Side-chain swaps in a nanobody against a Luteolibacter DUF4259 protein

The target, a DUF4259 domain-containing protein from Luteolibacter: MGAWGTGCFENDDAMDWIWDLDDADDTTLLKDIFSGCIESKDYLEAPDGSIVIAAAGVVAALNGEPDEELPDGVTAYVEKIDTEPSADLKALATKAVKKVSGDSELKELWEEAGTLDEWLKAIAGLQKRLQ

The starting nanobody: QVQLVESGGGSVQAGGSLRLSCAASGTIDNDWIVGWFRQAPGKEREGVAALFALSGSGYYADSVKGRFTVSLDNAKNTVYLQMNSLKPEDTALYYCAAKRGLSSALLLPEKYDYWGQGTQVTVSA

Backbone model:
């Protein structure tokens, strides 16, 4: 699976995951993604890291702070949910994203590519949009 | 690392119900996602439902939403698929599958690592 940018949805793993939103009728899937990341004792593999970041991008969109371009599936989901994220959901998103940016295979891949600083700036921007 | 055995398949008339079981030989802890898939003759295997073991949350394909329910019995290390209001188009070989982590596309069979052998469900008109 490849990435073509540092944005939340600029990778194949995120775009594959978005299909799950079609079948989601509330924010439970997002909560499950963040809680799974936070509670997991396994090393966080790159596809899972990408999914956490994408889910946080969806929370940011629900929070009125979307990425500049949203996939159609995300736009449809945000319109379907039509509510602001709870404080608890935002806190879970923030915590999960911190874990991904701290110690994960995804972080290692950005570091190996020589573009870690660009990715961490994108992560910091995302964290602000979750507030 | 985990072995899965399905049971509970059979023949039923349209409108009927069946409960499928997926018994796991290894521990299903909070890091597991368990999915139910089906394959009708001449069709590709498709996702039916998935369950996050951590939360007990179930996720469903549109074609079964409101009719099927997935659940986990931690004490028996068994996942169930309750199928109500069955239709002839539900006829298929049903598989349970499992994976660890958050991996994407809960209803995509290629994302799952462990598979049972399947149990046949036949729904007659």
């Amino acid at each position: 699976m490849g990435a073509w940018g540092t944005g939340c949805f600029e990778n194949d793993d995120a775009m594959d995951w978005i299909w799950d939103l079609d079948d989601a009728d509330d924010t439970t899937l997002l909560k499950d993604i963040f809680s799974g990341c936070i509670e997991s004792k396994d090393y966080l593999e790159a596809p899972d890291g990408s999914i956490v970041i994408a889910a946080a991008g969806v929370v940011a969109a629900l929070n009125g702070e979307p990425d500049e371009e949203l996939p159609d599936g995300v736009t449809a989901y945000v319109e379907k949910i039509d509510t602001e994220p709870s404080a608890d959901l935002k806190a879970l998103a923030t915590k999960a994203v911190k874990k991904v940016s701290g110690d994960s295979e995804l972080k290692e891949l950005w570091e190996e590519a020589g573009t870690l600083d660009e990715w961490l700036k994108a992560i910091a921007g995302l964290q602000k949009r979750l507030q | 690392q985990v072995q899965l055995v399905e049971s509970g398949g059979g023949s039923v008339q349209a409108g009927g119900s069946l409960r499928l079981s997926c018994a796991a030989s290894g521990t299903i802890d909070n890091d597991w996602i368990v999915g139910w898939f089906r394959q009708a003759p001449g069709k590709e295997r498709e996702g039916v439902a998935a369950l996050f073991a951590l939360s007990g949350s179930g996720y469903y394909a549109d074609s079964v939403k409101g009719r099927f329910t997935v659940s986990l019995d931690n004490a028996k290390n068994t996942v169930y698929l309750q199928m109500n209001s069955l239709k002839p188009e539900d006829t298929a070989l049903y598989y349970c599958a499992a994976k660890r982590g958050l991996s994407s596309a809960l209803l995509l069979p290629e994302k799952y690592d462990y598979w049972g052998q399947g149990t046949q469900v036949t729904v007659s008109a």

The site is mostly helical and strongly acidic. Target carboxylates, including D13, D16, D20, D32, E39, D42 and D48, lie among the nonpolar W17, L29, I33 and I51. The binder meets this surface mainly through its CDR2 and CDR3 loops. Numbering runs sequentially along each chain, not by an antibody scheme, and every swap is in the binder. All structures and outcomes here are computed predictions, not laboratory measurements.

What does D31N+A105S do to the starting design? Predicted binding is unchanged. In CDR1, N31 still rests against target S40 and removes a negative charge near target D42. In CDR3, position 105 hydrogen-bonds to target D20 through its backbone, which serine does as well as alanine. Relieving the repulsion brings no evident gain, and neither swap is kept.

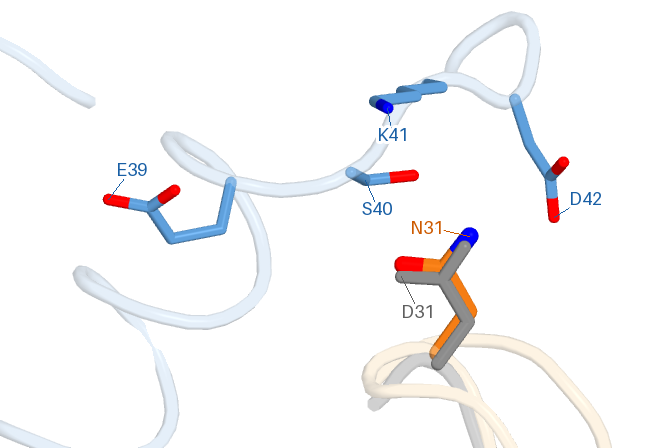
D31N near target S40 and D42, with the old side chain gray, the new one orange and target residues blue. In every panel, a dashed line is a polar contact in that particular model; the text goes by what most predictions agree on, which may be fewer bonds.

How does F52W+Y59V fare? It ranks far worse and is dropped. In the starting CDR2, F52 lies against target L29 and D32, while Y59 touches L29 and hydrogen-bonds to its backbone and to D32. The variant cannot be placed reliably, so its contacts are unknown. Valine lacks tyrosine's reach and hydroxyl, and tryptophan may crowd the site; either could be responsible.

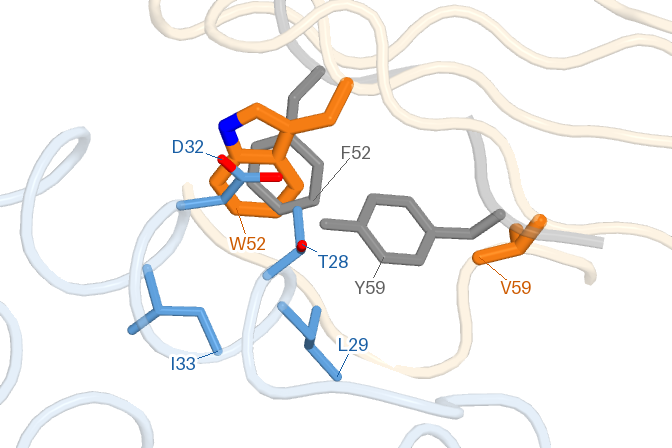
F52W+Y59V beside target T28, L29, D32 and I33.

Is L54D+A105L expected to help or hurt? It is expected to hurt, so the starting design stays. In CDR2, L54 leans on target S35 and E39, whereas D54 gives up that packing and sets a negative charge near E39. L105 keeps the backbone bond to target D20 and adds contact with D16 and W19, which makes the aspartate the likelier liability.

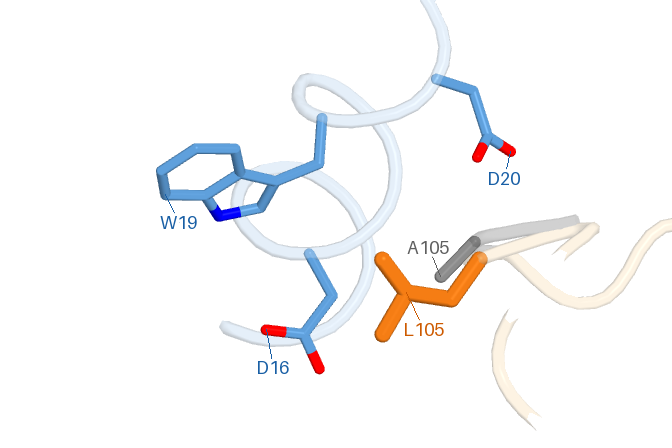
A105L with target D16, W19 and D20.

What follows from G101P+L106S in CDR3? Predicted binding is sharply reduced, and the pair is discarded. G101 originally only grazes target D48, while L106 lies against target D20 and bonds to it through the backbone. No dependable arrangement emerges for the variant. Proline may restrict a loop shape that glycine allows, or serine may remove useful packing.

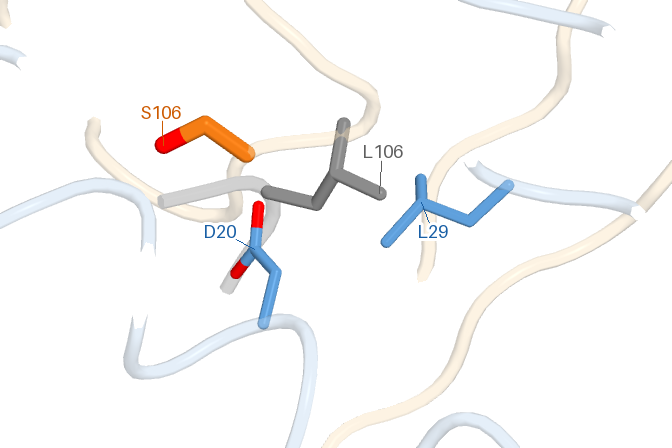
L106S with target D20 and L29.

Where does D31N+S104N rank? It comes out about level with the start and is not kept. N31 now hydrogen-bonds to target S40 and D42. In CDR3, S104 touches target W17 and I51, while N104 retains only I51. The changes may offset each other, or both may matter little.

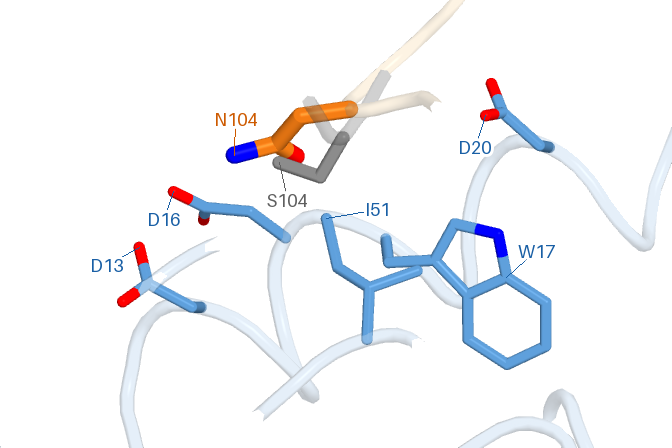
S104N near target W17, D20 and I51.

What about S104I+L107Y? This variant ranks better and becomes the best design so far. The direct contacts do not explain why: I104 only brushes target W17, D20 and I51, and Y107, like the leucine before it, skims target D20 and D23. Elsewhere, binder Y59 gains packing and a hydrogen bond to the backbone of target T28, and binder D62 meets target D23. Binder L102 loses its contact with target I33 and its backbone bond to D48, and binder A105 loses its bond to target D20. The pair may work by reseating the binder.

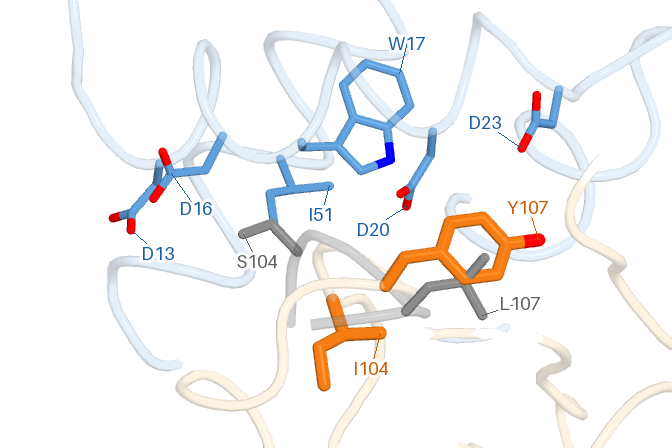
S104I+L107Y near target W17, D20, D23 and I51.

Does L54S+S55T change the picture? Predicted binding stays about the same, and neither swap is carried forward. S54 gives up leucine's packing against target S35 and E39 and scarcely reaches G36. T55 preserves the hydrogen bond to target D32 and also presses against it, while binder F52 picks up target I33. These gains may compensate for the smaller residue at 54.

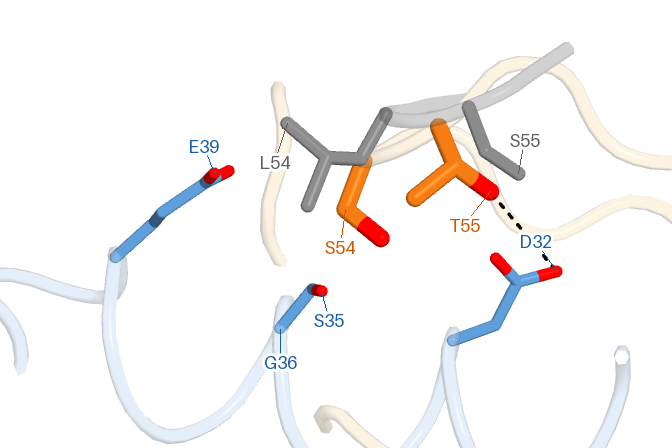
L54S+S55T beside target D32, S35, G36 and E39.

How does L54F+E110R compare? It ranks higher, and both swaps join the best design so far. F54 lies over target S35 and G36, where glycine leaves room on the helix for a flat ring. In CDR3, E110 has no lasting partner, but R110 forms a salt bridge with target D16, a charge reversal that suits this acidic patch. Binder S103 also gains a backbone bond to target D48. Either swap could supply the benefit.

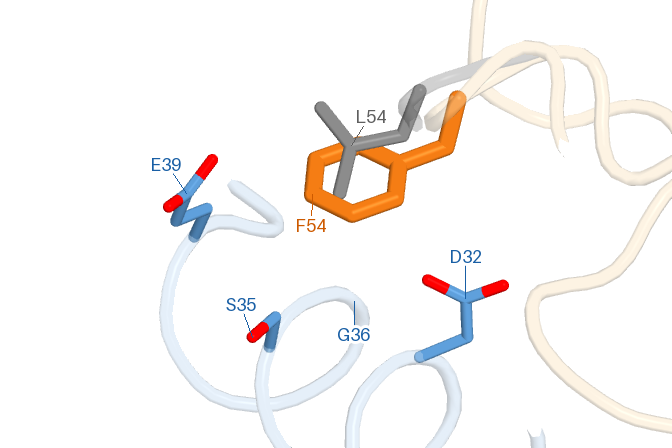
L54F beside target S35, G36 and E39.

What happens with F54L+S57T? The ranking holds steady, so F54 and S57 stay. L54 makes only glancing contact with target G36 and E39, and T57 keeps serine's hydrogen bond to target D32. Losing the ring at no clear cost hints that R110 matters more in the preceding gain, though the swap at 57 clouds the comparison.

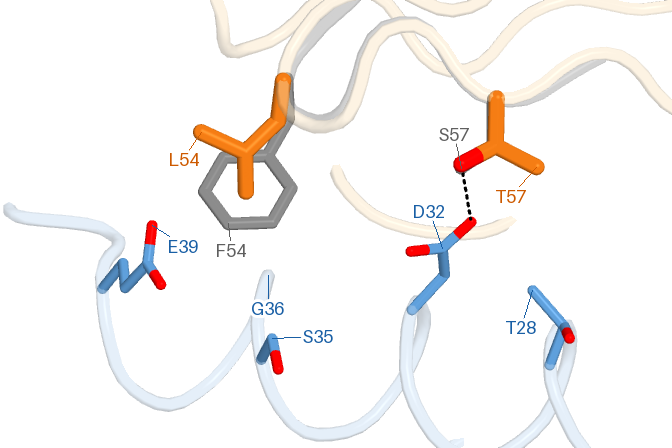
F54L+S57T near target D32, S35, G36 and E39.

And F54L+K99R? This pair ranks lower and is set aside. L54 touches target E39 in place of S35 and G36. In CDR3, R99 forms a salt bridge with target D48 where lysine has no steady contact, and binder L102 gains target C37, but binder S103 loses its backbone bond to D48. Since F54L is tolerated alongside S57T, a disturbance around D48 is the more plausible cause.

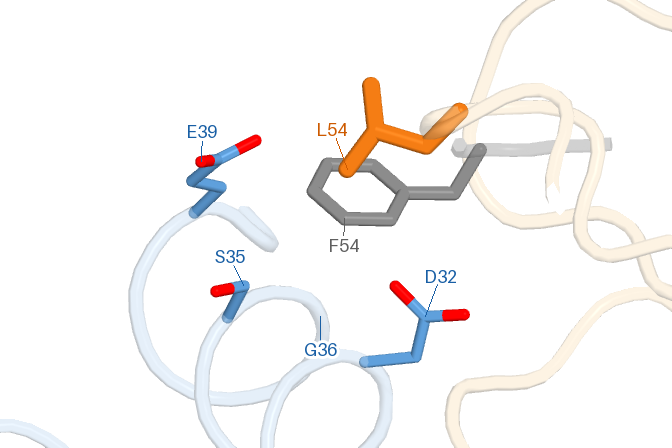
F54L beside target S35, G36 and E39.

What is the effect of L102Y+L108R? Predicted binding is reduced, and neither CDR3 swap is kept. L102 sits against target G36, S40 and D48, and tyrosine extends this to C37 and L44. R108 trades leucine's packing against target D16 for a salt bridge. Binder K99 now pairs with target D48, and binder S103 again loses its backbone bond. The larger ring may gain contacts at the expense of the loop's fit.

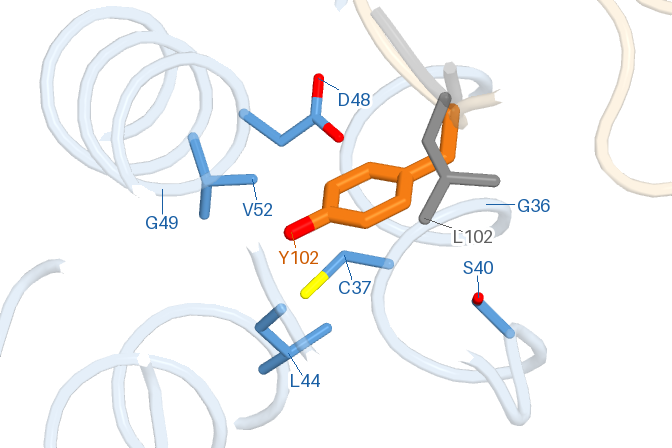
L102Y among target G36, C37, S40, L44 and D48.

Does D31N+S57T move the ranking? It makes no real difference, and the best design so far stands. N31 replaces the repulsion from target D42 with a hydrogen bond, and T57 maintains the bond to target D32. Both swaps also appear in earlier neutral variants, suggesting that each is simply tolerated.

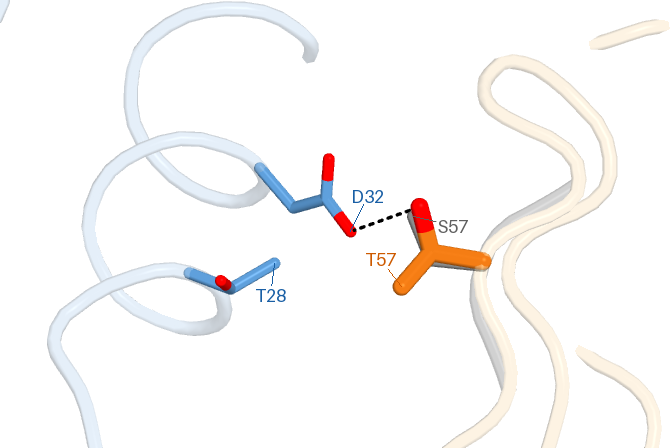
S57T with target T28 and D32.

How does L102Y+K111D turn out? It is expected to hurt and is not adopted. In CDR3, K111 forms salt bridges with target D13 and D16, whereas D111 shares their charge and finds no stable partner. Y102 spreads onto target C37, L44 and V52. Binder K99 again pairs with target D48, while binder S103 loses the bond from its own backbone and bonds to the backbone of D48. The lost charge pairing and the shifted loop may both contribute.

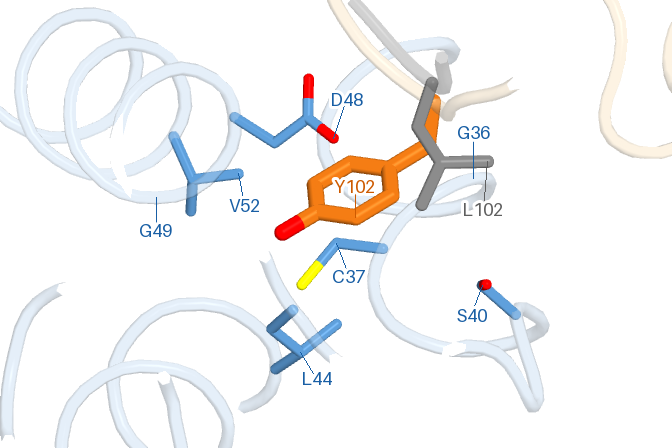
L102Y among target C37, L44, D48 and V52.

What comes of S55A+Y107W? The variant ranks worse and is left behind. Alanine lacks the hydroxyl with which S55 hydrogen-bonds to target D32. W107 stays at the fringe of target D20 and D23, much as tyrosine does, so the missing bond is the simpler explanation.

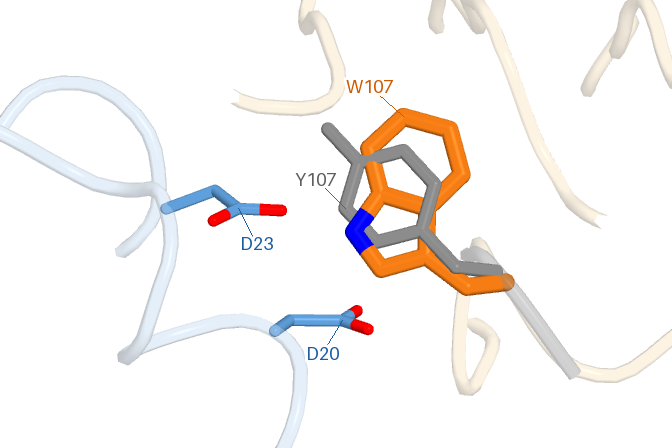
Y107W near target D20 and D23.

Where does F54N+K111H land? It ranks far lower and is rejected. N54 only skirts target D32, S35, G36 and E39, without the ring's packing. Histidine, shorter than lysine and mostly uncharged, offers a hydrogen bond to target D16 in place of salt bridges to D13 and D16. Binder Y59 also loses its packing against target T28, although binder L102 gains target C37 and L44. Because serine and leucine can be tolerated at 54, the lost charge at 111 is the stronger suspect.

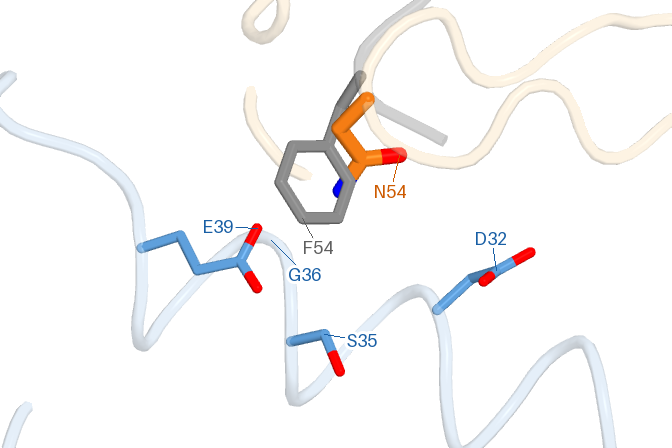
F54N beside target D32, S35, G36 and E39.

The best design overall carries L54F+S104I+L107Y+E110R. It ranks far better than the start, and its interface is predicted with confidence.

Its sequence: QVQLVESGGGSVQAGGSLRLSCAASGTIDNDWIVGWFRQAPGKEREGVAALFAFSGSGYYADSVKGRFTVSLDNAKNTVYLQMNSLKPEDTALYYCAAKRGLSIALYLPRKYDYWGQGTQVTVSA

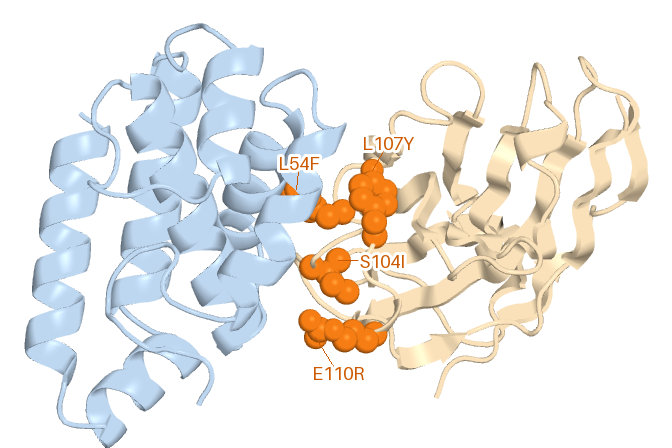
The final complex, with the target pale blue, the binder pale orange and the side chains changed by L54F+S104I+L107Y+E110R as orange spheres.

The predictions favor positive charge facing target D13 and D16, supplied by binder K111 and R110. Binder R100 and K65 also form salt bridges, with target D42 and D25, though neither is varied. Around target L29 and D32, the favored binder keeps aromatic F52 and Y59 and small hydroxyl side chains at 55 and 57, where serine or threonine serves. Position 54 appears more permissive, with phenylalanine fitting over target S35 and G36. In CDR3, the predictions favor keeping G101, L102, S103 and L106 along target D48 and D20, with I104 and Y107 as a pair.

Because the swaps come in pairs, the cautions are inferences too. The predictions argue against an acid at binder position 54, removing the charge at 111 or the hydroxyl at 55, and enlarging 99 or 102. On this acidic target, an added salt bridge or broader contact appears useful only if the existing fit survives.